Recognition of a FeoA-like domain by an antibody Fv

The site on this ferrous iron transporter FeoA-like domain-containing protein, from Bacillales, poses two chemical problems at once. A loop presents hydrophobic side chains, which are best buried, while a neighbouring stretch carries arginine, lysine and glutamate, which need water or polar partners. The binder is an antibody Fv with a heavy chain (HC) and a light chain (LC). Every structure and effect described here is computed rather than measured.

Target sequence: MASTSCSLLRLQPGSTGSIHRIEGMNPILRRRLADLGVSEGVMIRLKGKGPFLGPITLECNGQLFAIRRKEASMIEVNVS

Starting design: VH: QVQLVQSGAEVKKPGASVKVSCKASGYTFTGYTISWVRQAPGQGLEWMGVINYLGDTEYAQKLQGRVTMTTDTSTSTAYMELRSLRSDDTAVYYCARFNDDGLLVWGQGTTVTVSS VL: DIQMTQSPSSLSASVGDRVTITCRASEDNGVWVSWYQQKPGKAPKLLIYADDKLQTGVPSRFSGSGSGTDFTLTISSLQPEDFATYYCQQLDPPLTFGQGTKLEIK

The predicted pose of the binder on its target:
Amino acid sequence: MASTSCSLLRLQPGSTGSIHRIEGMNPILRRRLADLGVSEGVMIRLKGKGPFLGPITLECNGQLFAIRRKEASMIEVNVS
Amino acid sequence: QVQLVQSGAEVKKPGASVKVSCKASGYTFTGYTISWVRQAPGQGLEWMGVINYLGDTEYAQKLQGRVTMTTDTSTSTAYMELRSLRSDDTAVYYCARFNDDGLLVWGQGTTVTVSS
Amino acid sequence: DIQMTQSPSSLSASVGDRVTITCRASEDNGVWVSWYQQKPGKAPKLLIYADDKLQTGVPSRFSGSGSGTDFTLTISSLQPEDFATYYCQQLDPPLTFGQGTKLEIK
């Protein structure tokens, strides 16, 4: 089974991926995500997408939080 | 190819309403989102609001209370109604398909003239 | 709501010139910007989406760049058909447009 890497935005609601890479994100947001346990190799679930390019809701380590889609586009995930 | 064909020009008096249609063709209607944009003579583009195929809407604050956007999925048609018309509502009204790429497909525009 | 401030409001240039149009968001909401070209009597045409991605069928002399609050549309070598009005737009409702930049032949 080949692992594929894609933007977190490409996940369907309810789907999970492991974080492959985070690039381009401002340092304050990256630190906040790290405090929530969001880092390379960690599993993250896309819970929902707000309408009209609204924020997406994520679950990581049992915690729910939201980020903007442009920010989510900076997170690559491996899916299998 | 997606095309958006709008209803014809309208002339209205102040206080009236106008309803502009925007018919999509060459595209499955499910998953579409339509944004409405207007342009007064000699002026820039003004966003009016957005509606998706589920009926969710977001309107420009300036127009809140005067505008209603609806869809009819059986005819692949979006509608924008602007009520209590004023002379400064004179503009060309566009519909455009909104997606992750911005406003890619635009209707031809509908001229609405509001004069006494 | 985000305000999008374009500069300059008008610009005169010659064929072959490099032109730069700037758009500044009043705050960084982490949203994409798109760029449109509009010729008189016509609907706008999408040039650039997601800040810097070239729309299919748009000549490669057009490019977008920027991040945070500052965004730029560049035309590397101006052609006669590029004389038009250009708009930026931020893509989180309200889908606010800049006021436009009219590009005229010198």
């Amino acid at each position: 089974m080949a692992s594929t890497s894609c933007s977190l935005l490409r996940l369907q609601p309810g789907s999970t991926g492991s974080i492959h890479r985070i690039e381009g994100m401002n340092p304050i947001l990256r630190r906040r995500l790290a405090d929530l346990g969001v880092s390379e190799g960690v599993m993250i679930r896309l819970k929902g997408k707000g309408p009209f390019l609204g924020p997406i809701t994520l679950e990581c380590n049992g915690q729910l939080f939201a980020i903007r889609r442009k920010e989510a586009s900076m997170i690559e995930v491996n899916v299998s | 190819q997606v095309q958006l064909v709008q209803s014809g020009a309208e002339v209205k008096k102040p206080g009236a309403s106008v309803k502009v249609s925007c018919k999509a063709s060459g595209y499955t209607f499910t998953g579409y989102t339509i944004s409405w944009v207007r342009q007064a003579p000699g002026q820039g583009l003004e966003w009016m609001g957005v509606i998706n195929y589920l009926g969710d809407t977001e309107y420009a604050q300036k127009l809140q209370g005067r505008v209603t956007m609806t869809t009819d999925t059986s005819t692949s048609t979006a509608y924008m109604e602007l009520r209590s018309l004023r002379s400064d509502d004179t503009a060309v009204y566009y519909c455009a398909r909104f997606n992750d790429d911005g406003l890619l497909v635009w209707g031809q525009g509908t001229t609405v003239t509001v004069s006494s | 709501d985000i305000q999008m401030t374009q500069s300059p409001s008008s610009l005169s240039a010659s064929v072959g010139d490099r032109v730069t149009i700037t758009c500044r968001a009043s705050e960084d909401n982490g949203v994409w910007v798109s760029w449109y070209q509009q010729k008189p009597g016509k609907a706008p045409k999408l040039l650039i989406y997601a800040d810097d991605k070239l729309q299919t069928g748009v000549p490669s002399r057009f490019s977008g760049s920027g991040s945070g609050t500052d965004f730029t549309l560049t035309i590397s070598s101006l052609q006669p058909e590029d004389f038009a009005t250009y708009y930026c737009q931020q893509l989180d409702p309200p889908l606010t447009f800049g006021q436009g930049t009219k590009l005229e032949i010198k």

Numbering is sequential along each chain. In the starting design, the first lead, target Phe52 lies against HC Thr33, Val50, Asn52, Asp56, Glu58 and Phe98 and LC Pro93. Target Leu53 meets HC Phe98 and Asp100. LC Trp32 rests on target Leu9, Arg69, Lys70 and Ser73, LC Asn29 makes a backbone hydrogen bond with target Arg68, and LC Asp51 pairs with target Lys70.

Mutant 1. For LC G30R/W32D, the predicted result is a loss of binding relative to the current lead. Both changes lie in CDR-L1, where Gly30 only grazes target Arg68, Lys70 and Glu71, and Trp32 lays a broad ring against the target. The mutant cannot be placed reliably, so its contacts are unknown. Losing the ring, or bringing arginine near basic target residues, could each be responsible.

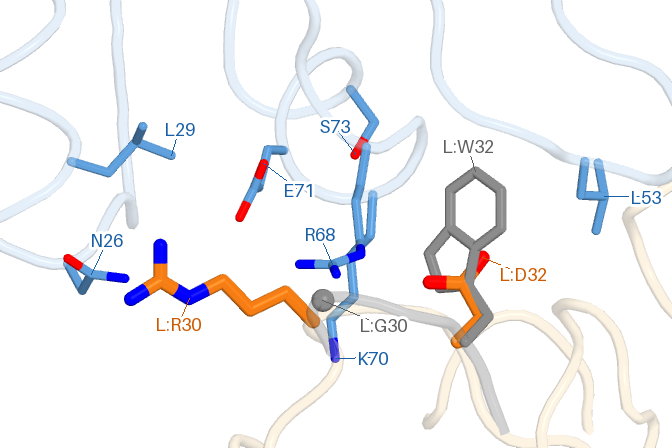
LC G30R/W32D, laid onto the earlier design's pose near target Arg68, Lys70, Glu71 and Ser73, with old side chains gray, new ones orange and target residues blue. These views use one predicted model apiece and draw its polar contacts as dashes; a bond that most other predictions lack is treated as absent in the text.

Mutant 2. Relative to the current lead, HC T33S/I51L with LC L91V seems in the model to disfavor complex formation strongly. In the lead, HC Thr33 sits against target Phe52, HC Ile51 brushes it, and LC Leu91 brushes both Phe52 and Leu53. No dependable pose emerges for the mutant. Two of the changes remove carbon around the hydrophobic loop and may loosen the fit, but their effects cannot be separated.

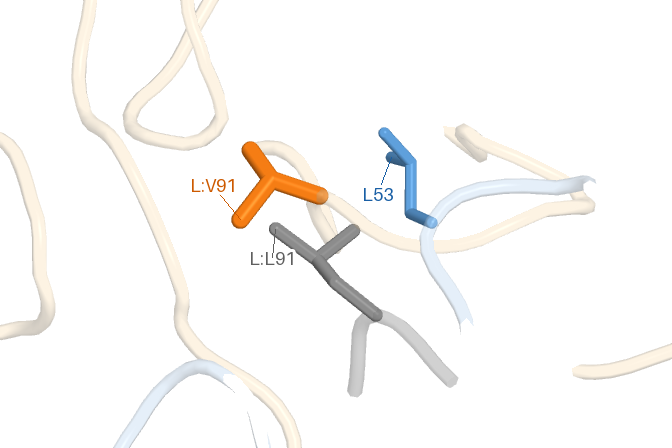
The LC L91V change, shown with target Leu53.

Mutant 3. For HC T33D, the model expects binding to hold. Aspartate in this CDR-H1 position lies against target Phe52, as threonine does. The contact apparently tolerates a short charged side chain as well as a neutral one. The lead keeps threonine.

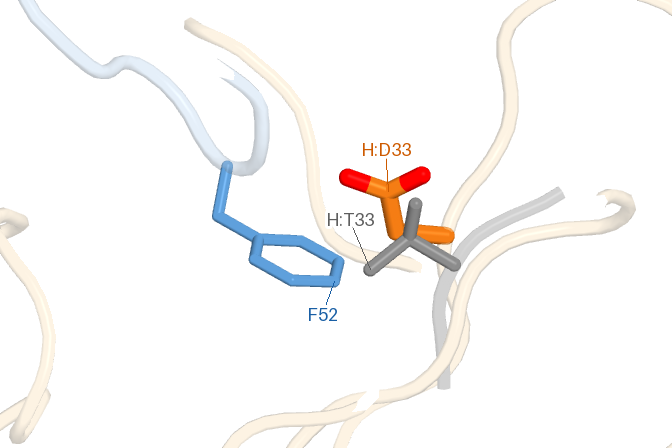
HC T33D beside target Phe52.

Mutant 4. By the model's reckoning, HC D100E with LC N29S is about as good a binder as the current lead. HC Glu100 in CDR-H3 still meets target Leu53, and LC Ser29 preserves the backbone hydrogen bond with target Arg68. LC Gly30 gains a main-chain bond to target Lys70 and LC Leu91 settles against target Leu53, while LC Trp32 leaves target Ser73. These shifts bring no net benefit, and neither change is kept.

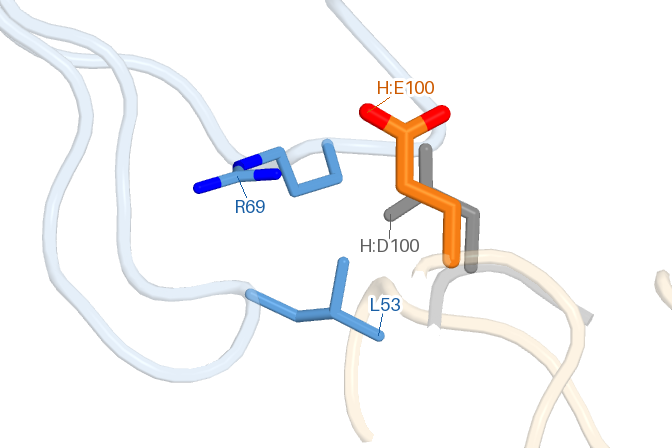
HC D100E with target Leu53 and Arg69.

Mutant 5. With HC T33D and LC G30D introduced, the predicted affinity rises. HC Asp33 again lies against target Phe52, and since that change alone is neutral, the gain probably depends on LC Asp30. Its contacts do not explain why: where glycine hardly reaches the target, aspartate puts a negative charge close to target Glu71, normally an unfavorable pairing. Both changes enter the lead.

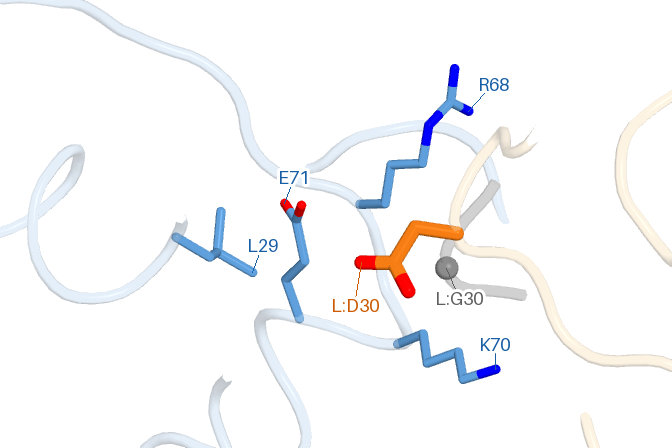
LC G30D among target Arg68, Lys70 and Glu71.

Mutant 6. Binding is next computed for LC L95H, and the result is a gain over the current lead. Leucine at this CDR-L3 position has no lasting contact, whereas histidine lies against target Phe52 and hydrogen-bonds to its backbone. A polar ring plausibly suits a spot where an aromatic side chain and a peptide group both need partners. LC Asn29 also closes on target Arg68, LC Pro93 reaches target Leu53, and LC Asp30 bonds to target Asn26. His95 is carried forward.

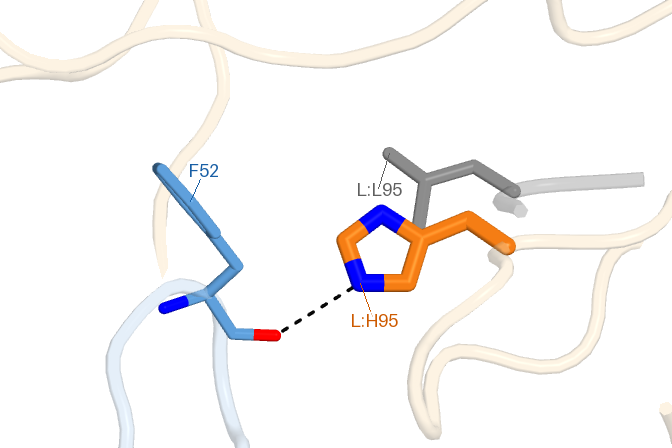
LC L95H beside target Phe52.

Mutant 7. Compared with the current lead, HC D33K with LC V31T appears in the model to disfavor complex formation severely. In the lead, HC Asp33 borders target Phe52 and LC Val31 makes a backbone hydrogen bond with target Lys70. The mutant has no trustworthy placement. Lysine may be too long for the space beside the phenyl ring, or threonine's hydroxyl may disturb CDR-L1, but the pair cannot distinguish these possibilities.

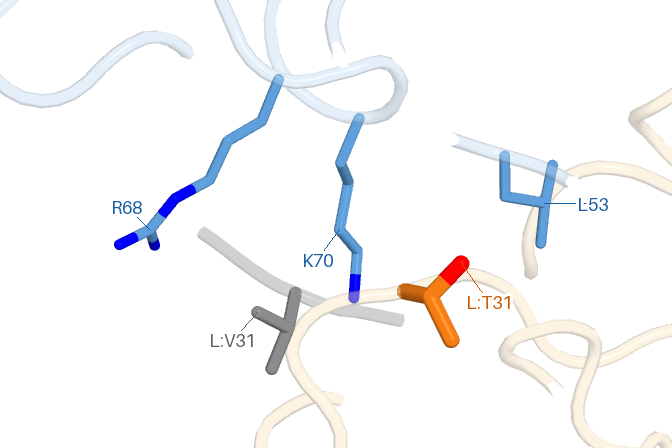
The LC V31T change with target Leu53, Arg68 and Lys70.

Mutant 8. For HC F98L, the model expects binding to fall. Phe98 in CDR-H3 presses against both target Phe52 and Leu53, while leucine scarcely reaches either, and HC Asp56 also loses touch with target Phe52. Because leucine is hydrophobic too, the likely deficit is the reach and flat surface of the ring. Phenylalanine stays.

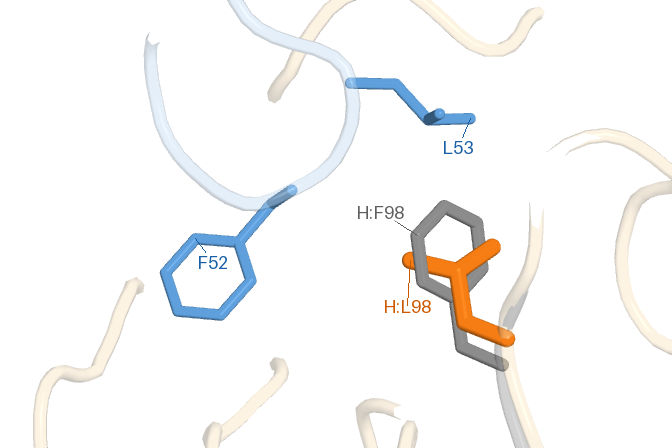
HC F98L with target Phe52 and Leu53.

Mutant 9. The LC N29A/W32Y/D92W mutant is, by the model's reckoning, a weaker binder than the current lead. Ala29 retains the contacts of asparagine with target Arg68. Tyr32 still covers target Arg69 and Lys70 but misses Ser73. Trp92 in CDR-L3 lies along target Gly54, Pro55 and Arg68, giving up the salt bridge that aspartate makes with that arginine. LC Asp30 also shifts from target Glu71 to Lys70. The added nonpolar surface may not repay the lost ion pair and smaller ring, though no single change can be blamed.

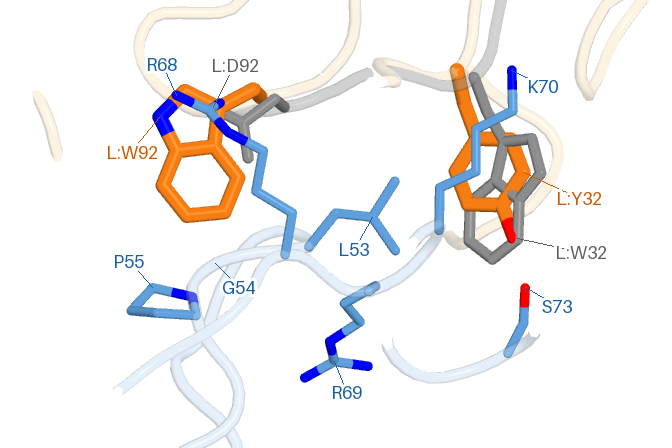
LC W32Y/D92W with target Gly54, Pro55, Arg68, Arg69, Lys70 and Ser73.

Mutant 10. With LC D30P introduced, the predicted affinity holds steady. Proline gives up the hydrogen bond to target Asn26, but removes the like charge near target Glu71 and nestles against Lys70, Glu71 and Met74. LC Glu27 gains a salt bridge with target Arg68 as LC Asn29 loses its backbone bond there. Occupying position 30 may therefore matter more than putting a charge on it. Aspartate remains.

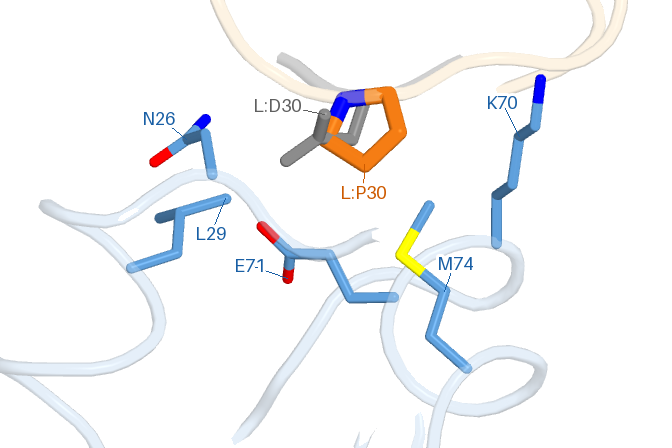
LC D30P with target Asn26, Lys70, Glu71 and Met74.

Mutant 11. For LC V31L, the computed outcome is a loss of binding relative to the current lead. The backbone hydrogen bond with target Lys70 survives, but neighbouring LC Asp30 loses its bond to target Asn26. Valine's compact, nonpolar shape may help position CDR-L1, an indirect role that the contacts only suggest. Valine is retained.

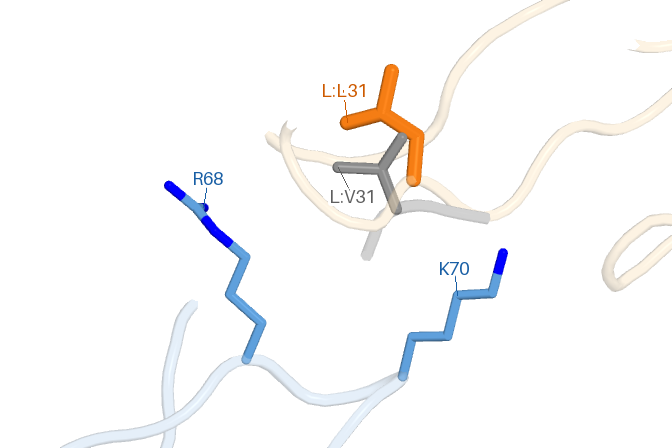
LC V31L near target Arg68 and Lys70.

Mutant 12. Relative to the current lead, LC N29G seems in the model to favor complex formation. Asparagine both touches and hydrogen-bonds to target Arg68, whereas glycine merely skims target Asn26, Arg68 and Glu71. Its neighbours take over: LC Asp28 makes a backbone bond with target Arg68, and LC Asp30 settles against target Lys70 and Met74, although it releases Asn26. Glycine's backbone freedom probably lets the loop seat differently. The change joins the lead.

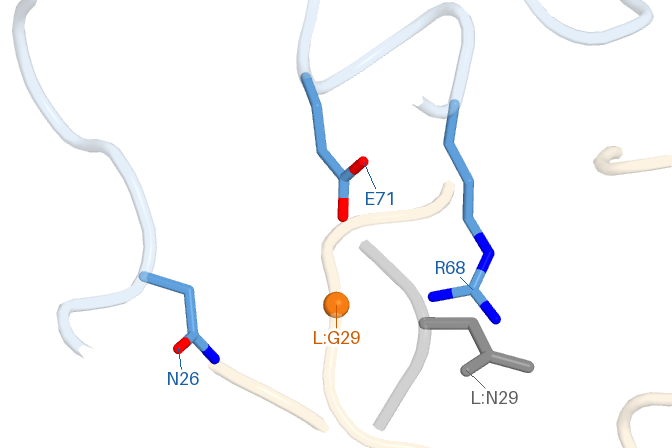
LC N29G with target Asn26, Arg68 and Glu71.

Mutant 13. For HC L54R/E58L/D101R, the model expects binding to rise. Position 54 in CDR-H2 and position 101 in CDR-H3 have no persistent target contact before or after. At position 58, leucine replaces glutamate against target Phe52, a chemically better match for a phenyl ring. LC Asp30 regains target Asn26, while HC Asp56 and Asp100 leave target Phe52 and Leu53 respectively. Leu58 offers the most direct explanation, but the binder's net charge also becomes more positive, and no change is tested alone. All three are carried forward.

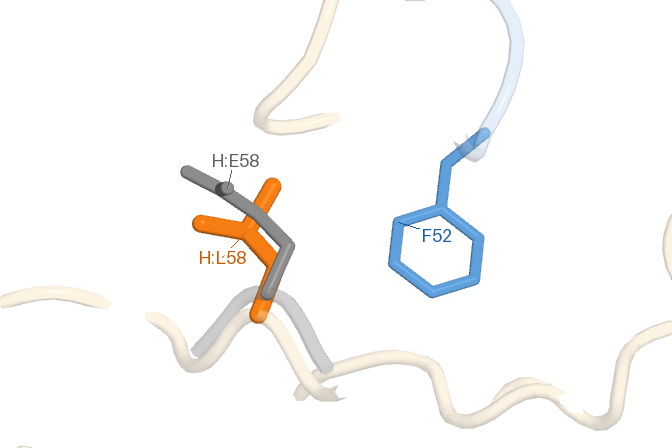
The HC E58L change beside target Phe52.

Mutant 14. The model rates LC D92E/H95F a weaker binder than the current lead. Glu92 keeps the contact and salt bridge with target Arg68, although LC Glu27 loses its own bridge to that residue. Phe95 touches target Phe52 and Leu53, and HC Asp56 returns to target Phe52, but a phenyl ring cannot make histidine's hydrogen bond to the target backbone. Either that missing bond or the longer acid at position 92 could account for the loss.

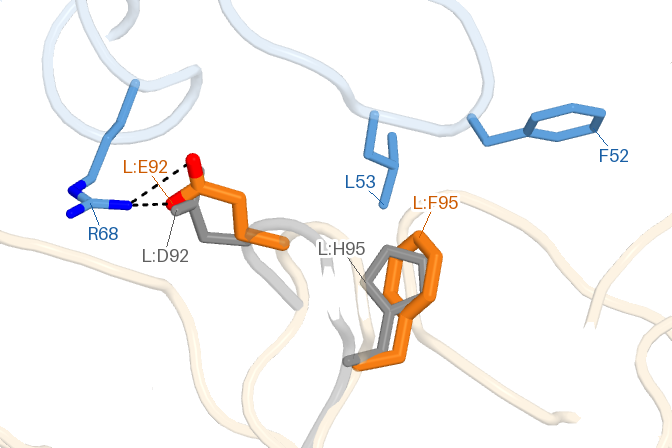
LC D92E/H95F with target Phe52, Leu53 and Arg68.

Mutant 15. With HC I51L introduced, the predicted affinity is essentially unchanged. Both isomers make only glancing contact with target Phe52 from CDR-H2, so their branching seems to matter little. This hints that the loss in mutant 2 arises from its other changes, although the background differs. Isoleucine stays.

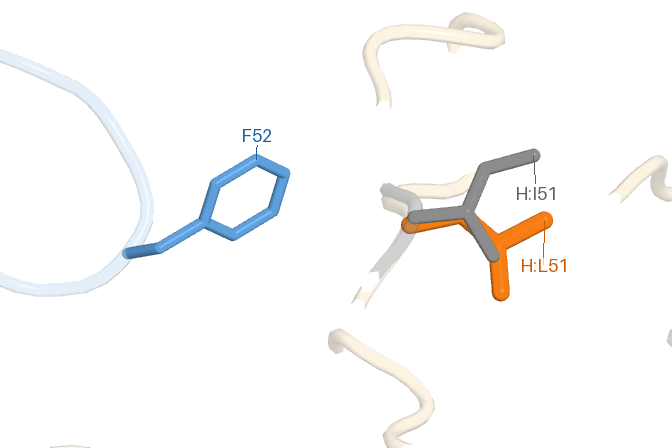
HC I51L near target Phe52.

Mutant 16. For LC D30E, the computed result is parity in binding with the current lead. Glutamate keeps aspartate's hydrogen bonds with target Asn26 and Glu71 and its packing against Lys70, Glu71 and Met74. It adds a bond to the Asn26 backbone and a salt bridge with Lys70, and avoids the close like charge of Glu71. These better-looking contacts bring no gain, perhaps because ordering and desolvating a longer side chain offsets them. Aspartate is kept.

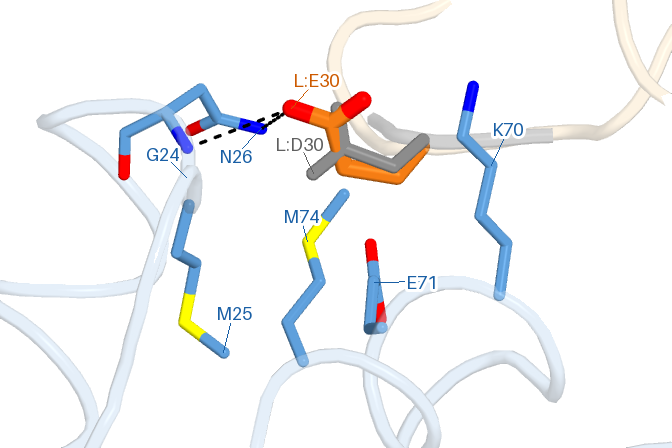
LC D30E with target Asn26, Lys70, Glu71 and Met74.

The best design overall is mutant 13, which carries HC T33D/L54R/E58L/D101R and LC N29G/G30D/L95H. It is predicted to bind far better than the starting design, and its interface is modelled with confidence.

Final design: VH: QVQLVQSGAEVKKPGASVKVSCKASGYTFTGYDISWVRQAPGQGLEWMGVINYRGDTLYAQKLQGRVTMTTDTSTSTAYMELRSLRSDDTAVYYCARFNDRGLLVWGQGTTVTVSS VL: DIQMTQSPSSLSASVGDRVTITCRASEDGDVWVSWYQQKPGKAPKLLIYADDKLQTGVPSRFSGSGSGTDFTLTISSLQPEDFATYYCQQLDPPHTFGQGTKLEIK

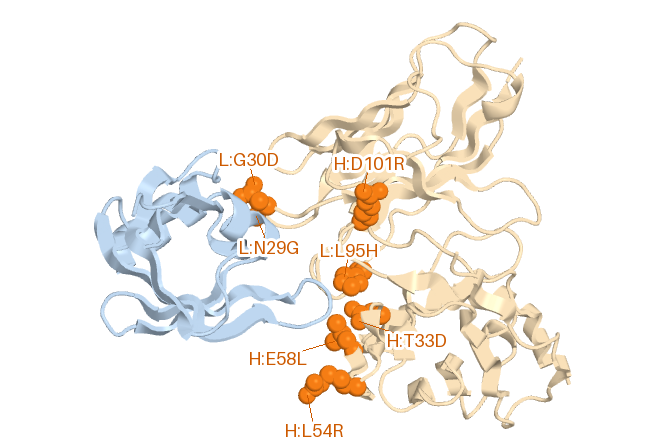
The whole final complex, with the target pale blue, the binder pale orange and side chains that differ from the start as orange spheres.

At target Phe52 and Leu53, the predictions favor a close enclosure built from both chains. HC 98 does best with an aromatic ring, and LC 95 with histidine, which combines packing with a hydrogen bond to the target backbone. HC Val50 and Asn52 and LC Leu91 and Pro93 add to the wall. HC 33 accepts threonine or aspartate, and leucine at HC 58 belongs to a favorable set of changes.

Along target Arg68 to Met74, the predictions favor acidic partners for the basic residues: LC Glu27 and Asp92 for Arg68, and LC Asp51 for Lys70. They also favor a CDR-L1 that offers backbone hydrogen bonds, with glycine at 29, valine at 31 and the broad ring of tryptophan at 32. At LC 30, aspartate, proline and glutamate do about equally well.

The clearest changes to avoid are leucine at HC 98 and at LC 31. Serine or lysine at HC 33, arginine at LC 30, threonine at LC 31, valine at LC 91, phenylalanine at LC 95, and replacement of LC Trp32 or Asp92 also deserve caution, though each is predicted to do poorly only in combination with other changes.